# Mutating a nanobody against the antitoxin RelB

The target is the bacterial addiction module antitoxin RelB.

Target sequence: MLESRVQEGKKGMTYGVEYLTVVQREDIPRLDTAIFMNAKKAIETKLQTAPAVFGKPLRQSLKGHRSLRVEDYRIVYRVESDIVVIIAMRHRRDVYHIAEMRV

Starting nanobody, numbered sequentially along the chain: QVQLQESGGGLVQAGGSLRLSCATSTHISDLFFGAWFRQAPGKEREFVAVLRDSGSVTDYANSVKNRFTISRDNAKNTVYLQMNSLKPEDTAVYYCAAFGFENVRGTISLFVNWGQGTQVTVSS

Predicted complex (target, then binder):
Amino acid sequence: MLESRVQEGKKGMTYGVEYLTVVQREDIPRLDTAIFMNAKKAIETKLQTAPAVFGKPLRQSLKGHRSLRVEDYRIVYRVESDIVVIIAMRHRRDVYHIAEMRV
Amino acid sequence: QVQLQESGGGLVQAGGSLRLSCATSTHISDLFFGAWFRQAPGKEREFVAVLRDSGSVTDYANSVKNRFTISRDNAKNTVYLQMNSLKPEDTAVYYCAAFGFENVRGTISLFVNWGQGTQVTVSS
């Protein structure tokens, strides 16, 4: 029972990730390097495995979206079938206003 | 996997200058932004400088501000760190890092890749 052969059995447990073009162009490049590394880890370990379990569900204008904490930043996302769509990656102070303008 | 190769380290007297280079050893379709970090003996790796927004925005650690300049040559896929007015406390191994998106057959993921490091030693 050694490594490497387990991948085929887990194919249905991994979610794809898509980033809005504006997230790629405006949000990610503004992250400091520590936040970038922690966000990458959080996406891989939480959103790609159990996106409907992690994060807090959002209400009102962002109903149907969820928010995951990464230090003082937030990742706002929604789950569409087996894809996590990243809406915003910004400081908690700004992220919800920004996400509202993108949905 | 993106590979990074630093060069330009060495021994220099205090007050001197060095220019570090960071080139990719394989083709890259997208470097989102490049950064330099350094690690002195017995200390944690610390941020030095970053180019953001495809090189249009820069930021620096306070300890190197106005002495170091980060830049990029897009034609050569190379990030540079110009280090002027060097001090003994700048002695460290300097690491290049690349942050961005990796697209492998339609799967997009964030990446952080590190070079092997280049030694900078500043004698007093």
């Amino acid at each position: 029972m050694l490594e490497s052969r387990v991948q085929e059995g887990k194919k249905g447990m991994t979610y794809g990730v898509e980033y809005l073009t504006v997230v790629q162009r405006e949000d990610i490049p503004r992250l400091d390097t520590a936040i970038f590394m922690n966000a990458k880890k959080a996406i891989e370990t939480k959103l790609q495995t159990a996106p409907a379990v992690f994060g807090k569900p959002l209400r009102q204008s962002l109903k149907g979206h969820r928010s995951l904490r990464v230090e003082d930043y937030r990742i706002v996302y929604r789950v569409e079938s087996d894809i996590v769509v990243i809406i915003a990656m910004r400081h908690r102070r700004d992220v919800y206003h920004i996400a509202e303008m993108r949905v | 996997q993106v590979q990074l190769q630093e060069s330009g380290g060495g021994l220099v007297q205090a007050g001197g200058s060095l220019r570090l280079s960071c080139a990719t050893s394989t083709h890259i379709s997208d470097l989102f932004f490049g950064a330099w970090f350094r690690q002195a003996p017995g200390k944690e790796r610390e941020f030095v400088a970053v180019l953001r927004d495809s090189g249009s925005v820069t930021d620096y650690a306070n300890s190197v501000k106005n002495r170091f300049t980060i830049s990029r040559d897009n034609a050569k896929n190379t990030v540079y760190l110009q280090m002027n007015s060097l001090k003994p406390e700048d002695t460290a191994v300097y690491y290049c890092a690349a942050f961005g998106f990796e697209n492998v057959r339609g799967t997009i993921s964030l990446f952080v890749n590190w070079g092997q490091g280049t030694q900078v030693t500043v004698s007093s």

All structures and binding effects described here are computed predictions, not measurements.

## p.Ala35Arg + p.Phe101Ile

Does p.Ala35Arg + p.Phe101Ile in the nanobody compromise recognition of RelB?

Yes, predicted recognition is compromised. In the starting nanobody, Ala35 in CDR1 grazes target Thr33, while Phe101 in CDR3 rests against target Tyr19, Gln24 and Ile28. The mutant cannot be placed reliably, so crowding by arginine and loss of the aromatic ring are only possible explanations. The starting nanobody remains the working design, on which each mutant is built until something betters it.

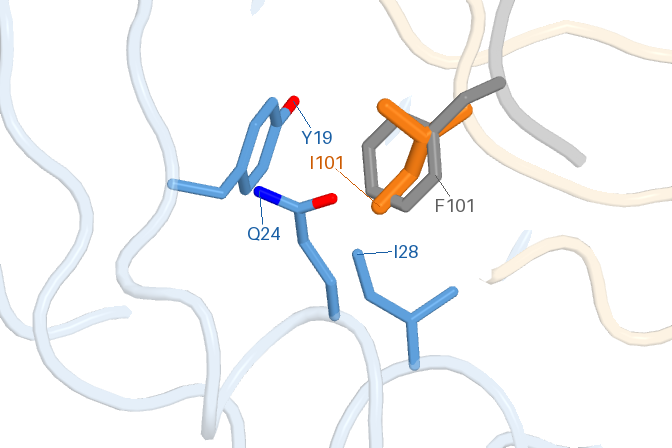
Close-up of p.Phe101Ile, with the old side chain gray, the new one orange, and target Tyr19, Gln24 and Ile28 blue. Throughout, dashed lines are the polar contacts of just the one model drawn; the discussion ignores those that don't recur across predictions.

## p.Arg52Asp + p.Phe101Met

So if I introduce p.Arg52Asp + p.Phe101Met, does binding go down?

Yes, predicted binding drops. Binder Arg52 in CDR2 lies against target Arg30 and Asp32, and reversing its charge could bring repulsion from Asp32. Methionine keeps binder position 101 hydrophobic but makes it more flexible. No dependable complex emerges to separate these effects, and neither mutation is kept.

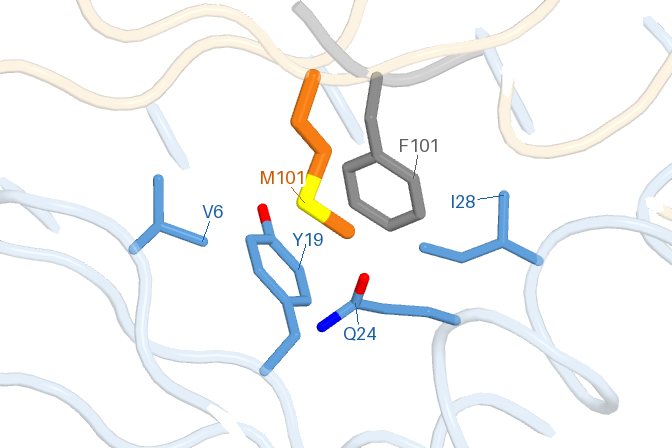
The p.Phe101Met mutation with target Val6, Tyr19, Gln24 and Ile28.

## p.Asp53Asn + p.Phe111Gln

Is p.Asp53Asn + p.Phe111Gln better, worse, or the same as the working design?

Worse, according to the prediction. Binder Asp53 only brushes target Pro29 and Arg30, and binder Phe111 only brushes target Phe36 and Lys40. The mutant gives up a negative charge and an aromatic ring, and its placement is uncertain. Such faint contacts do not explain the decline.

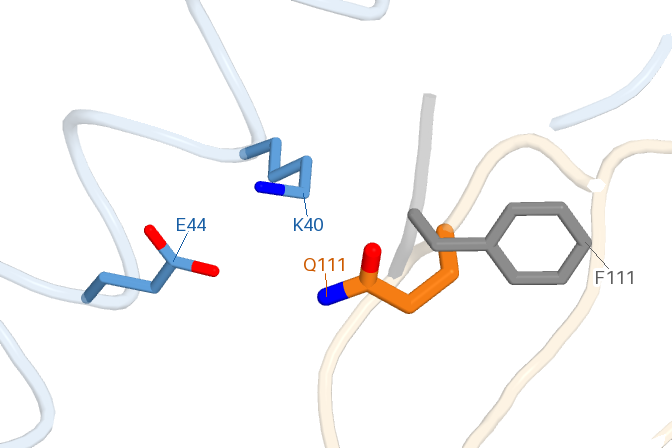
The p.Phe111Gln mutation with target Lys40 and Glu44.

## p.Arg52Gln + p.Leu110Phe

Does p.Arg52Gln + p.Leu110Phe sacrifice binding strength?

Yes, modelled strength is sacrificed. Binder Leu110 in CDR3 nestles among target Tyr19, Ile28, Phe36 and Lys40, where a larger, rigid ring may fit poorly. Glutamine also removes the binder's positive charge beside target Asp32. Either change could matter, as the mutant's contacts are unresolved.

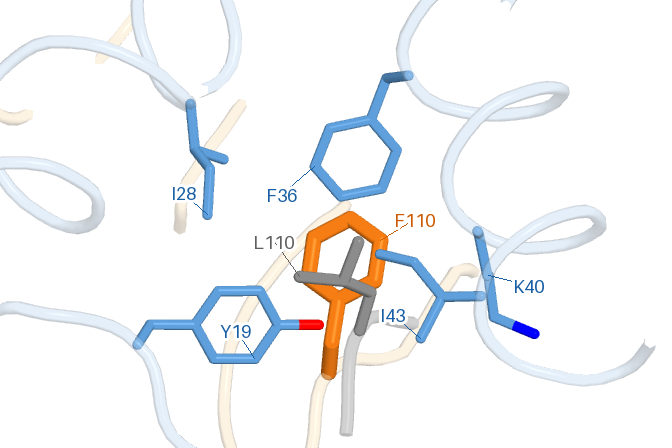
The p.Leu110Phe mutation laid onto the working design's pose, with target Tyr19, Ile28, Phe36 and Lys40.

## p.Gly100Asp + p.Phe101Pro

True or false: would p.Gly100Asp + p.Phe101Pro boost affinity?

False; predicted affinity goes down. Binder Gly100 skims target Phe36, an unwelcoming neighbour for a charge. Proline removes the binder ring that meets target Tyr19, Gln24 and Ile28, and it restricts the backbone. The pair may reshape CDR3, though there is no trustworthy bound structure to show it.

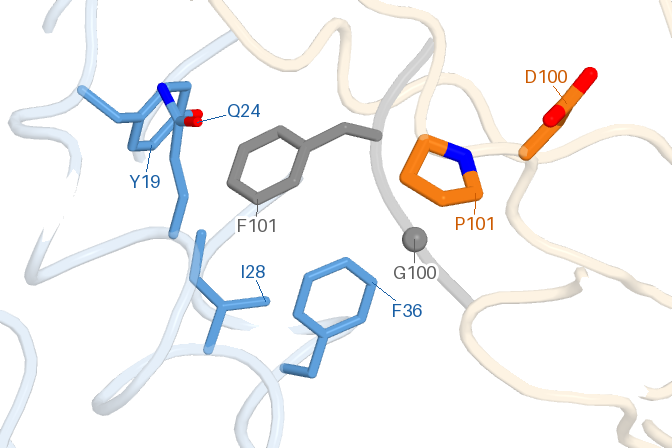
The p.Gly100Asp + p.Phe101Pro mutations with target Tyr19, Gln24, Ile28 and Phe36.

## p.Gly100Val + p.Phe111Val

Could you assess whether p.Gly100Val + p.Phe111Val makes a better or a worse binder?

A worse binder is predicted. Both original residues touch target Phe36 lightly, and binder Phe111 also grazes target Lys40. The mutant has no clear docking position. With so little direct contact at stake, the branched valines might act by changing the shape of CDR3.

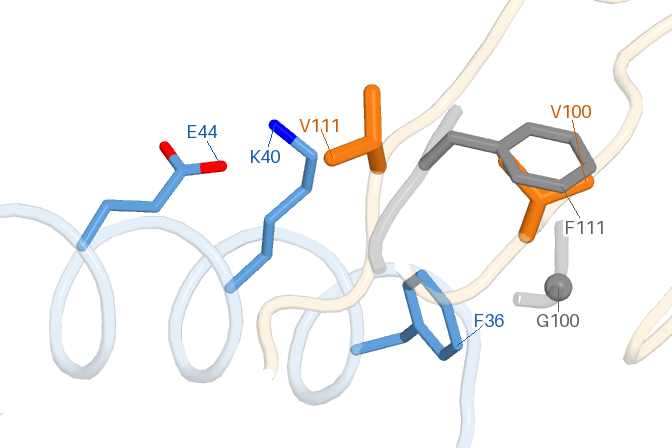
The p.Gly100Val + p.Phe111Val mutations laid onto the working design's pose, with target Phe36, Lys40 and Glu44.

## p.Phe101Tyr + p.Leu110Ile

Does p.Phe101Tyr + p.Leu110Ile compromise recognition of the target?

Yes, computed recognition suffers. Tyrosine adds a hydroxyl to the ring beside target Tyr19, Gln24 and Ile28. Isoleucine moves the branch point of the side chain lodged among target Tyr19, Ile28, Phe36 and Lys40. The new contacts are uncertain, but the result suggests that even conservative changes can upset the fit.

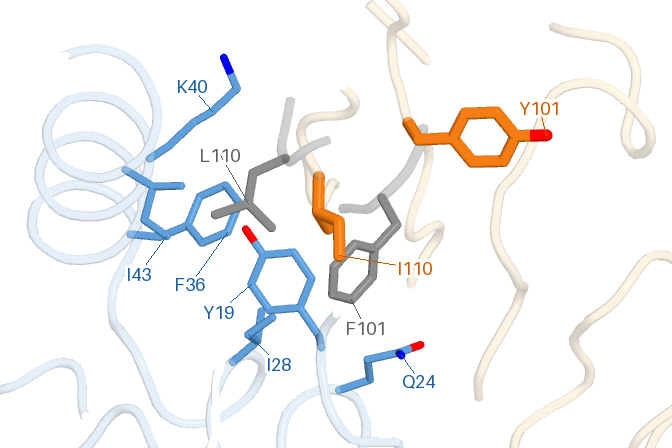
The p.Phe101Tyr + p.Leu110Ile mutations with target Tyr19, Gln24, Ile28, Phe36 and Lys40.

## p.Asp53Ile + p.Leu110Glu

If I introduce p.Asp53Ile + p.Leu110Glu, does binding go down?

Yes, it is expected to drop. Glutamate could in principle pair with target Lys40, but burying its charge beside target Tyr19, Ile28 and Phe36, where leucine sits, is probably costly. Binder Asp53 has only glancing contact with target Pro29 and Arg30. Its share is unknown, and no convincing complex is obtained.

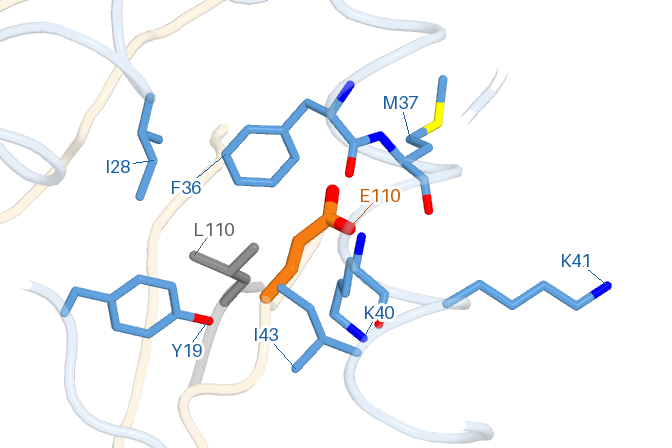
The p.Leu110Glu mutation laid onto the working design's pose, with target Tyr19, Ile28, Phe36 and Lys40.

## p.Phe99Leu + p.Gly100Phe

Can you tell me whether p.Phe99Leu + p.Gly100Phe binds better, worse, or the same?

Worse, as modelled. Binder Phe99 in CDR3 covers Thr33, Phe36 and Met37 on a target helix. Leucine offers that patch less surface, while a ring replacing binder Gly100 may crowd target Phe36. Both ideas are inferences, since the mutant's orientation is unsettled.

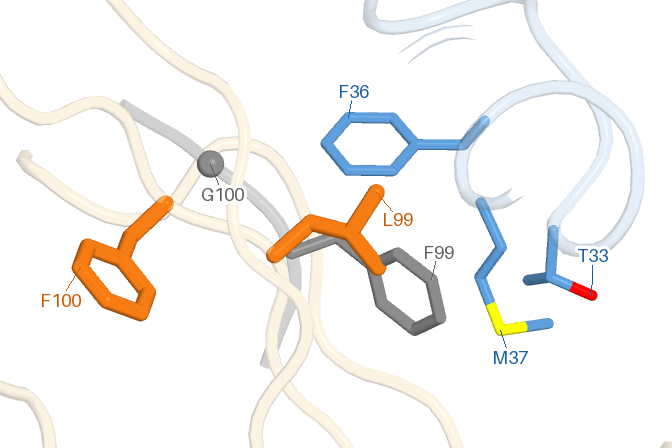
The p.Phe99Leu + p.Gly100Phe mutations laid onto the working design's pose, with target Thr33, Phe36 and Met37.

## p.Arg52Lys + p.Phe99His

Does p.Arg52Lys + p.Phe99His sacrifice binding strength?

Yes, predicted strength falls. Lysine preserves the positive charge near target Asp32, whereas histidine brings a smaller, more polar ring to the position facing target Thr33, Phe36 and Met37. Poorer hydrophobic packing is a plausible cause, although the mutant cannot be positioned with confidence.

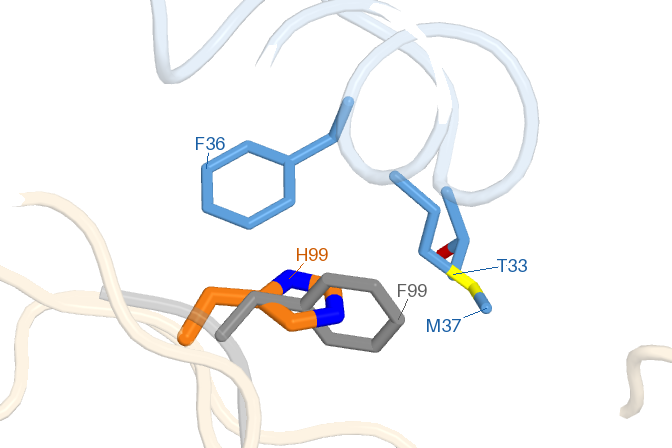
The p.Phe99His mutation with target Thr33, Phe36 and Met37.

## p.Phe32Glu + p.Phe101Gly

True or false: would p.Phe32Glu + p.Phe101Gly raise affinity?

False; computed affinity declines. Binder Phe32 in CDR1 leans on target Ile28 and Pro29, nonpolar partners that probably suit glutamate poorly. Glycine removes a second binder ring from beside target Ile28 and may loosen CDR3. No reliable binding arrangement results, and the working design is still the starting nanobody.

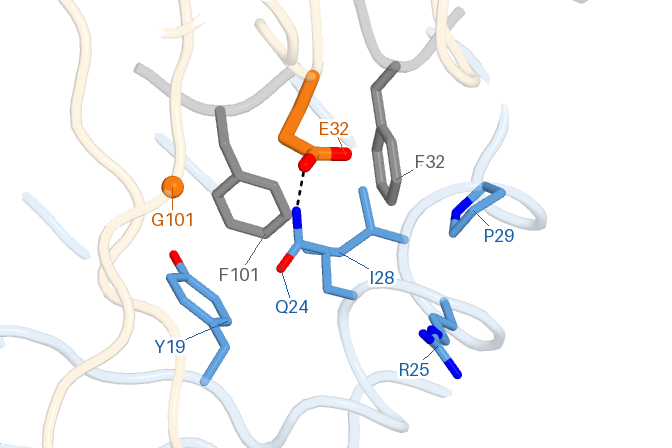
The p.Phe32Glu + p.Phe101Gly mutations with target Tyr19, Gln24, Ile28 and Pro29.

## p.Phe32Tyr + p.Arg52Lys

Could you assess whether p.Phe32Tyr + p.Arg52Lys makes a better or a worse binder?

A far better binder is predicted, and both mutations enter the working design. Binder Tyr32 retains the contacts with target Ile28 and Pro29 and also reaches target Phe36. Where binder Arg52 lay against target Arg30 and Asp32, Lys52 donates a hydrogen bond to the backbone of target Leu31. That residue sits in a loop, where a backbone carbonyl can be free to accept one.

Meanwhile, binder Phe101 loses its contacts with target Tyr19, Gln24 and Ile28, so they appear dispensable in this arrangement. The wider aromatic contact and the hydrogen bond may both contribute, but neither mutation is tested alone. Lysine's presence here does suggest that histidine was the liability in p.Arg52Lys + p.Phe99His, unless lysine needs Tyr32 alongside it.

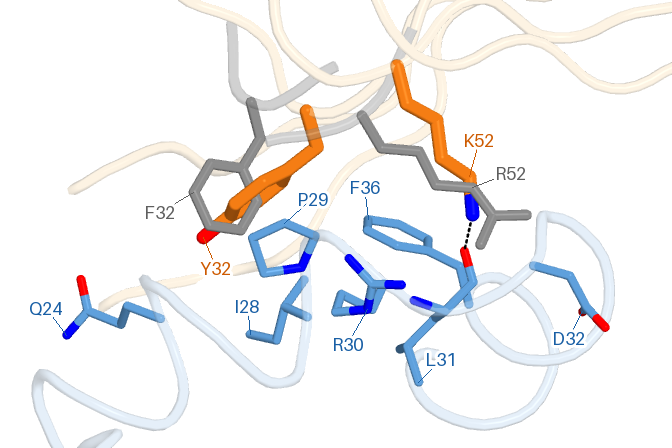
The p.Phe32Tyr + p.Arg52Lys mutations with target Ile28, Pro29, Arg30, Leu31, Asp32 and Phe36.

## p.Phe99Ala + p.Ile108Pro

Does p.Phe99Ala + p.Ile108Pro compromise recognition of the target?

Yes, predicted recognition is severely compromised relative to the new working design. Alanine strips away the ring covering target Thr33, Phe36 and Met37. Binder Ile108 lies against target Tyr19, and proline there could disturb both that contact and the CDR3 backbone. The mutant has no credible placement and is set aside.

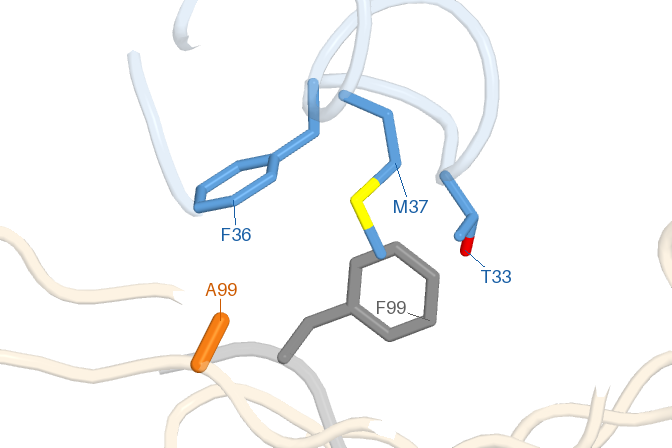
The p.Phe99Ala mutation with target Thr33, Phe36 and Met37.

## p.Phe99Asn + p.Ile108Leu

So if I introduce p.Phe99Asn + p.Ile108Leu, does binding go down?

Yes, modelled binding drops sharply. Leucine keeps a hydrophobic side chain available to target Tyr19, but small, polar asparagine seems a poor match for target Phe36 and Met37. This fits a need for phenylalanine at binder position 99, although the new contacts are unknown and leucine may share the blame.

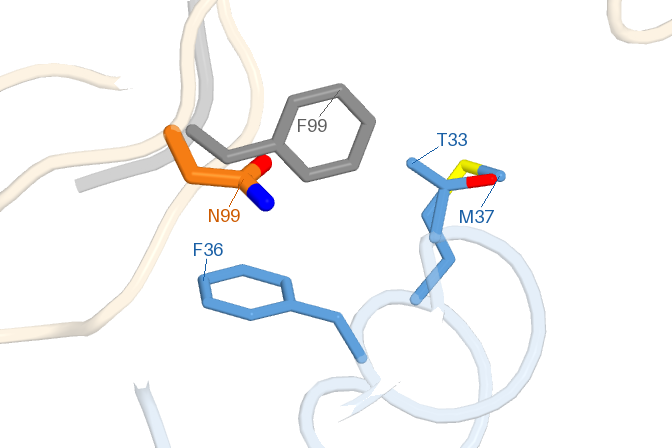
The p.Phe99Asn mutation laid onto the working design's pose, with target Thr33, Phe36 and Met37.

## p.Tyr32Arg + p.Ile108Gly

Is p.Tyr32Arg + p.Ile108Gly better, worse, or the same as the working design?

Far worse, by prediction. Arginine substitutes a flexible, charged chain for the ring against target Ile28, Pro29 and Phe36, and glycine leaves no side chain to meet target Tyr19. Lost packing at both places could explain why no well-defined complex appears.

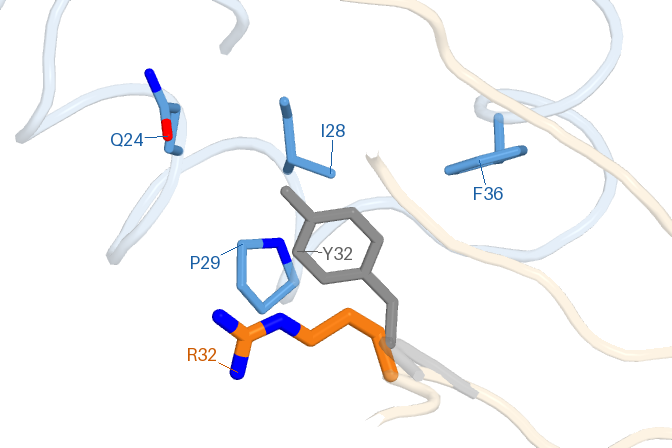
The p.Tyr32Arg mutation with target Gln24, Ile28, Pro29 and Phe36.

## p.Gly34Leu + p.Phe111Tyr

Does p.Gly34Leu + p.Phe111Tyr sacrifice binding strength?

No, predicted strength improves, and both mutations join the working design. Binder position 34 in CDR1 makes no consistent target contact as either glycine or leucine. Binder Tyr111 only grazes target Phe36 and Lys40, as phenylalanine did. The contacts therefore do not explain the gain. Leucine might steady CDR1, or the hydroxyl might suit a partly exposed position, but their effects cannot be separated.

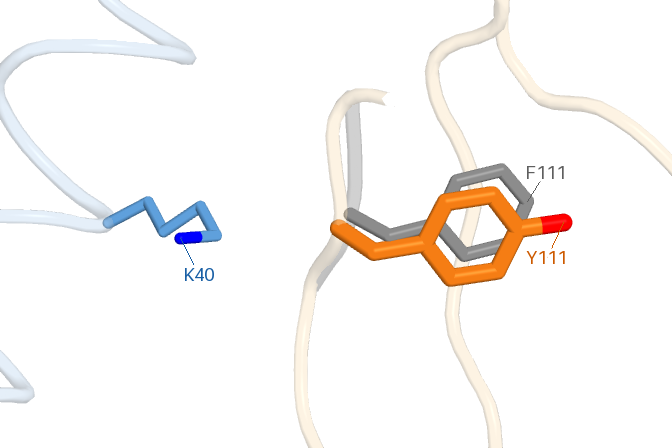
The p.Phe111Tyr mutation with target Lys40.

## p.Phe33Tyr + p.Phe99Ala

True or false: would p.Phe33Tyr + p.Phe99Ala boost affinity?

False; predicted affinity falls steeply. Binder Phe33 in CDR1 sits against target Pro29, Leu31 and Phe36, a nonpolar setting where an added hydroxyl may lack room or a partner. Alanine again removes the ring facing target Thr33, Phe36 and Met37. The bound arrangement becomes uncertain, and neither mutation is kept.

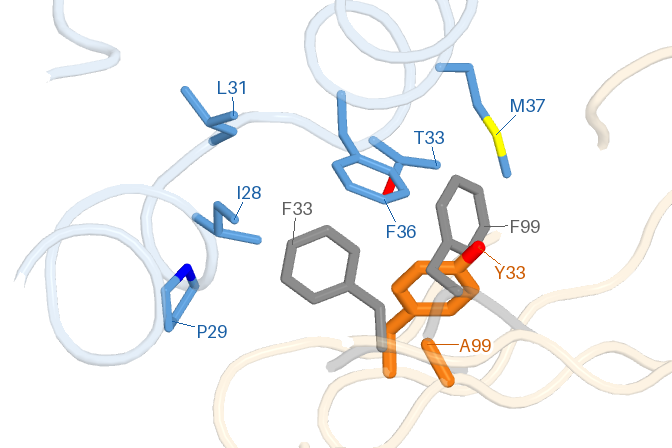
The p.Phe33Tyr + p.Phe99Ala mutations with target Pro29, Leu31, Thr33, Phe36 and Met37.

## p.Phe33Tyr + p.Val112Leu

Could you judge whether p.Phe33Tyr + p.Val112Leu makes a better or a worse binder?

A much worse binder is expected. Binder Phe33 and Val112 both press against target Phe36, so enlarging them may overcrowd it. A second decline with Tyr33, now with binder Phe99 intact, casts suspicion on the hydroxyl. Leucine could also be responsible, and there is no reliable structure to decide.

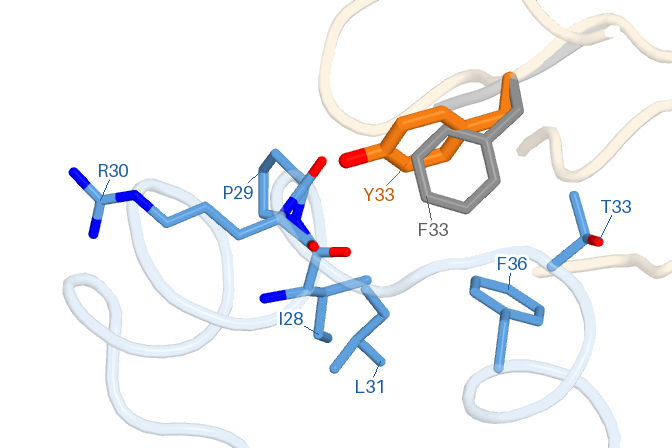
The p.Phe33Tyr mutation laid onto the working design's pose, with target Pro29, Leu31 and Phe36.

## p.Gly100Glu + p.Phe101Thr

Does p.Gly100Glu + p.Phe101Thr compromise recognition of the target?

Yes, computed recognition is greatly compromised. Binder Gly100 only skims target Phe36, and binder Phe101 no longer has a lasting target contact, so direct contacts do not account for the loss. The mutant's placement is unresolved; perhaps CDR3 needs glycine's small size or backbone freedom. The working design stays as it is.

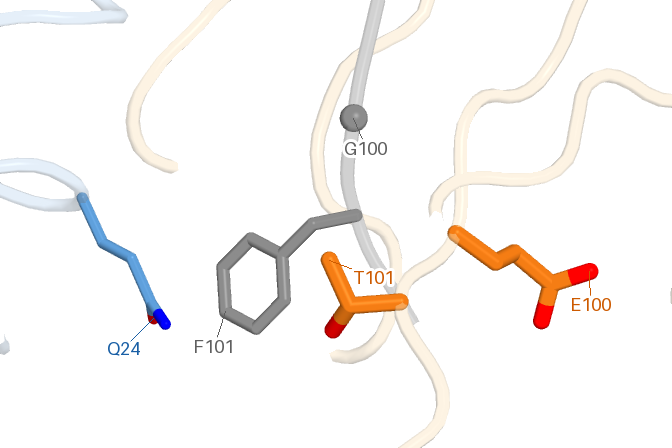
The p.Gly100Glu + p.Phe101Thr mutations with target Gln24.

## p.Phe32Tyr + p.Gly34Leu + p.Arg52Lys + p.Phe111Tyr

Which design ranks highest overall?

The nanobody carrying these four mutations does. It is predicted to bind far better than the starting one, with a confidently modelled interface.

Its sequence: QVQLQESGGGLVQAGGSLRLSCATSTHISDLYFLAWFRQAPGKEREFVAVLKDSGSVTDYANSVKNRFTISRDNAKNTVYLQMNSLKPEDTAVYYCAAFGFENVRGTISLYVNWGQGTQVTVSS

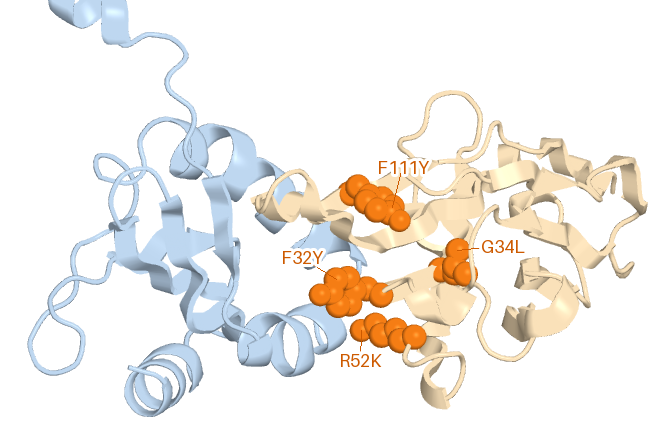
The whole final complex, with the target pale blue, the binder pale orange, and side chains that differ from the start as orange spheres.

What does RelB want from a binder?

The predictions favor hydrophobic side chains gathered around target Phe36: binder Tyr32, Phe33, Phe99, Leu110 and Val112. The rings at 32 and 33 also cover target Pro29, Phe99 spans target Thr33 and Met37, and Leu110 reaches target Tyr19 and Lys40. Binder Phe37, Phe47 and Val50 extend this nonpolar surface over target Thr33.

They also favor hydrogen bonds to the target's backbone, from binder Tyr32 to target Gln24 and from binder Lys52 to target Leu31. Binder Ile108 pairs its own backbone with that of target Val17 while resting against target Tyr19. Binder Leu34 and Tyr111 are favored as a pair despite little direct contact, and every mutant that replaces binder Gly100 or Phe101 ranks lower.

The predictions disfavor charges at binder positions 32 and 110, smaller or more polar residues at 99, a hydroxyl at 33, and reshaped side chains at 108 and 110. Because all the mutations come in pairs, each of these single-position preferences remains an inference.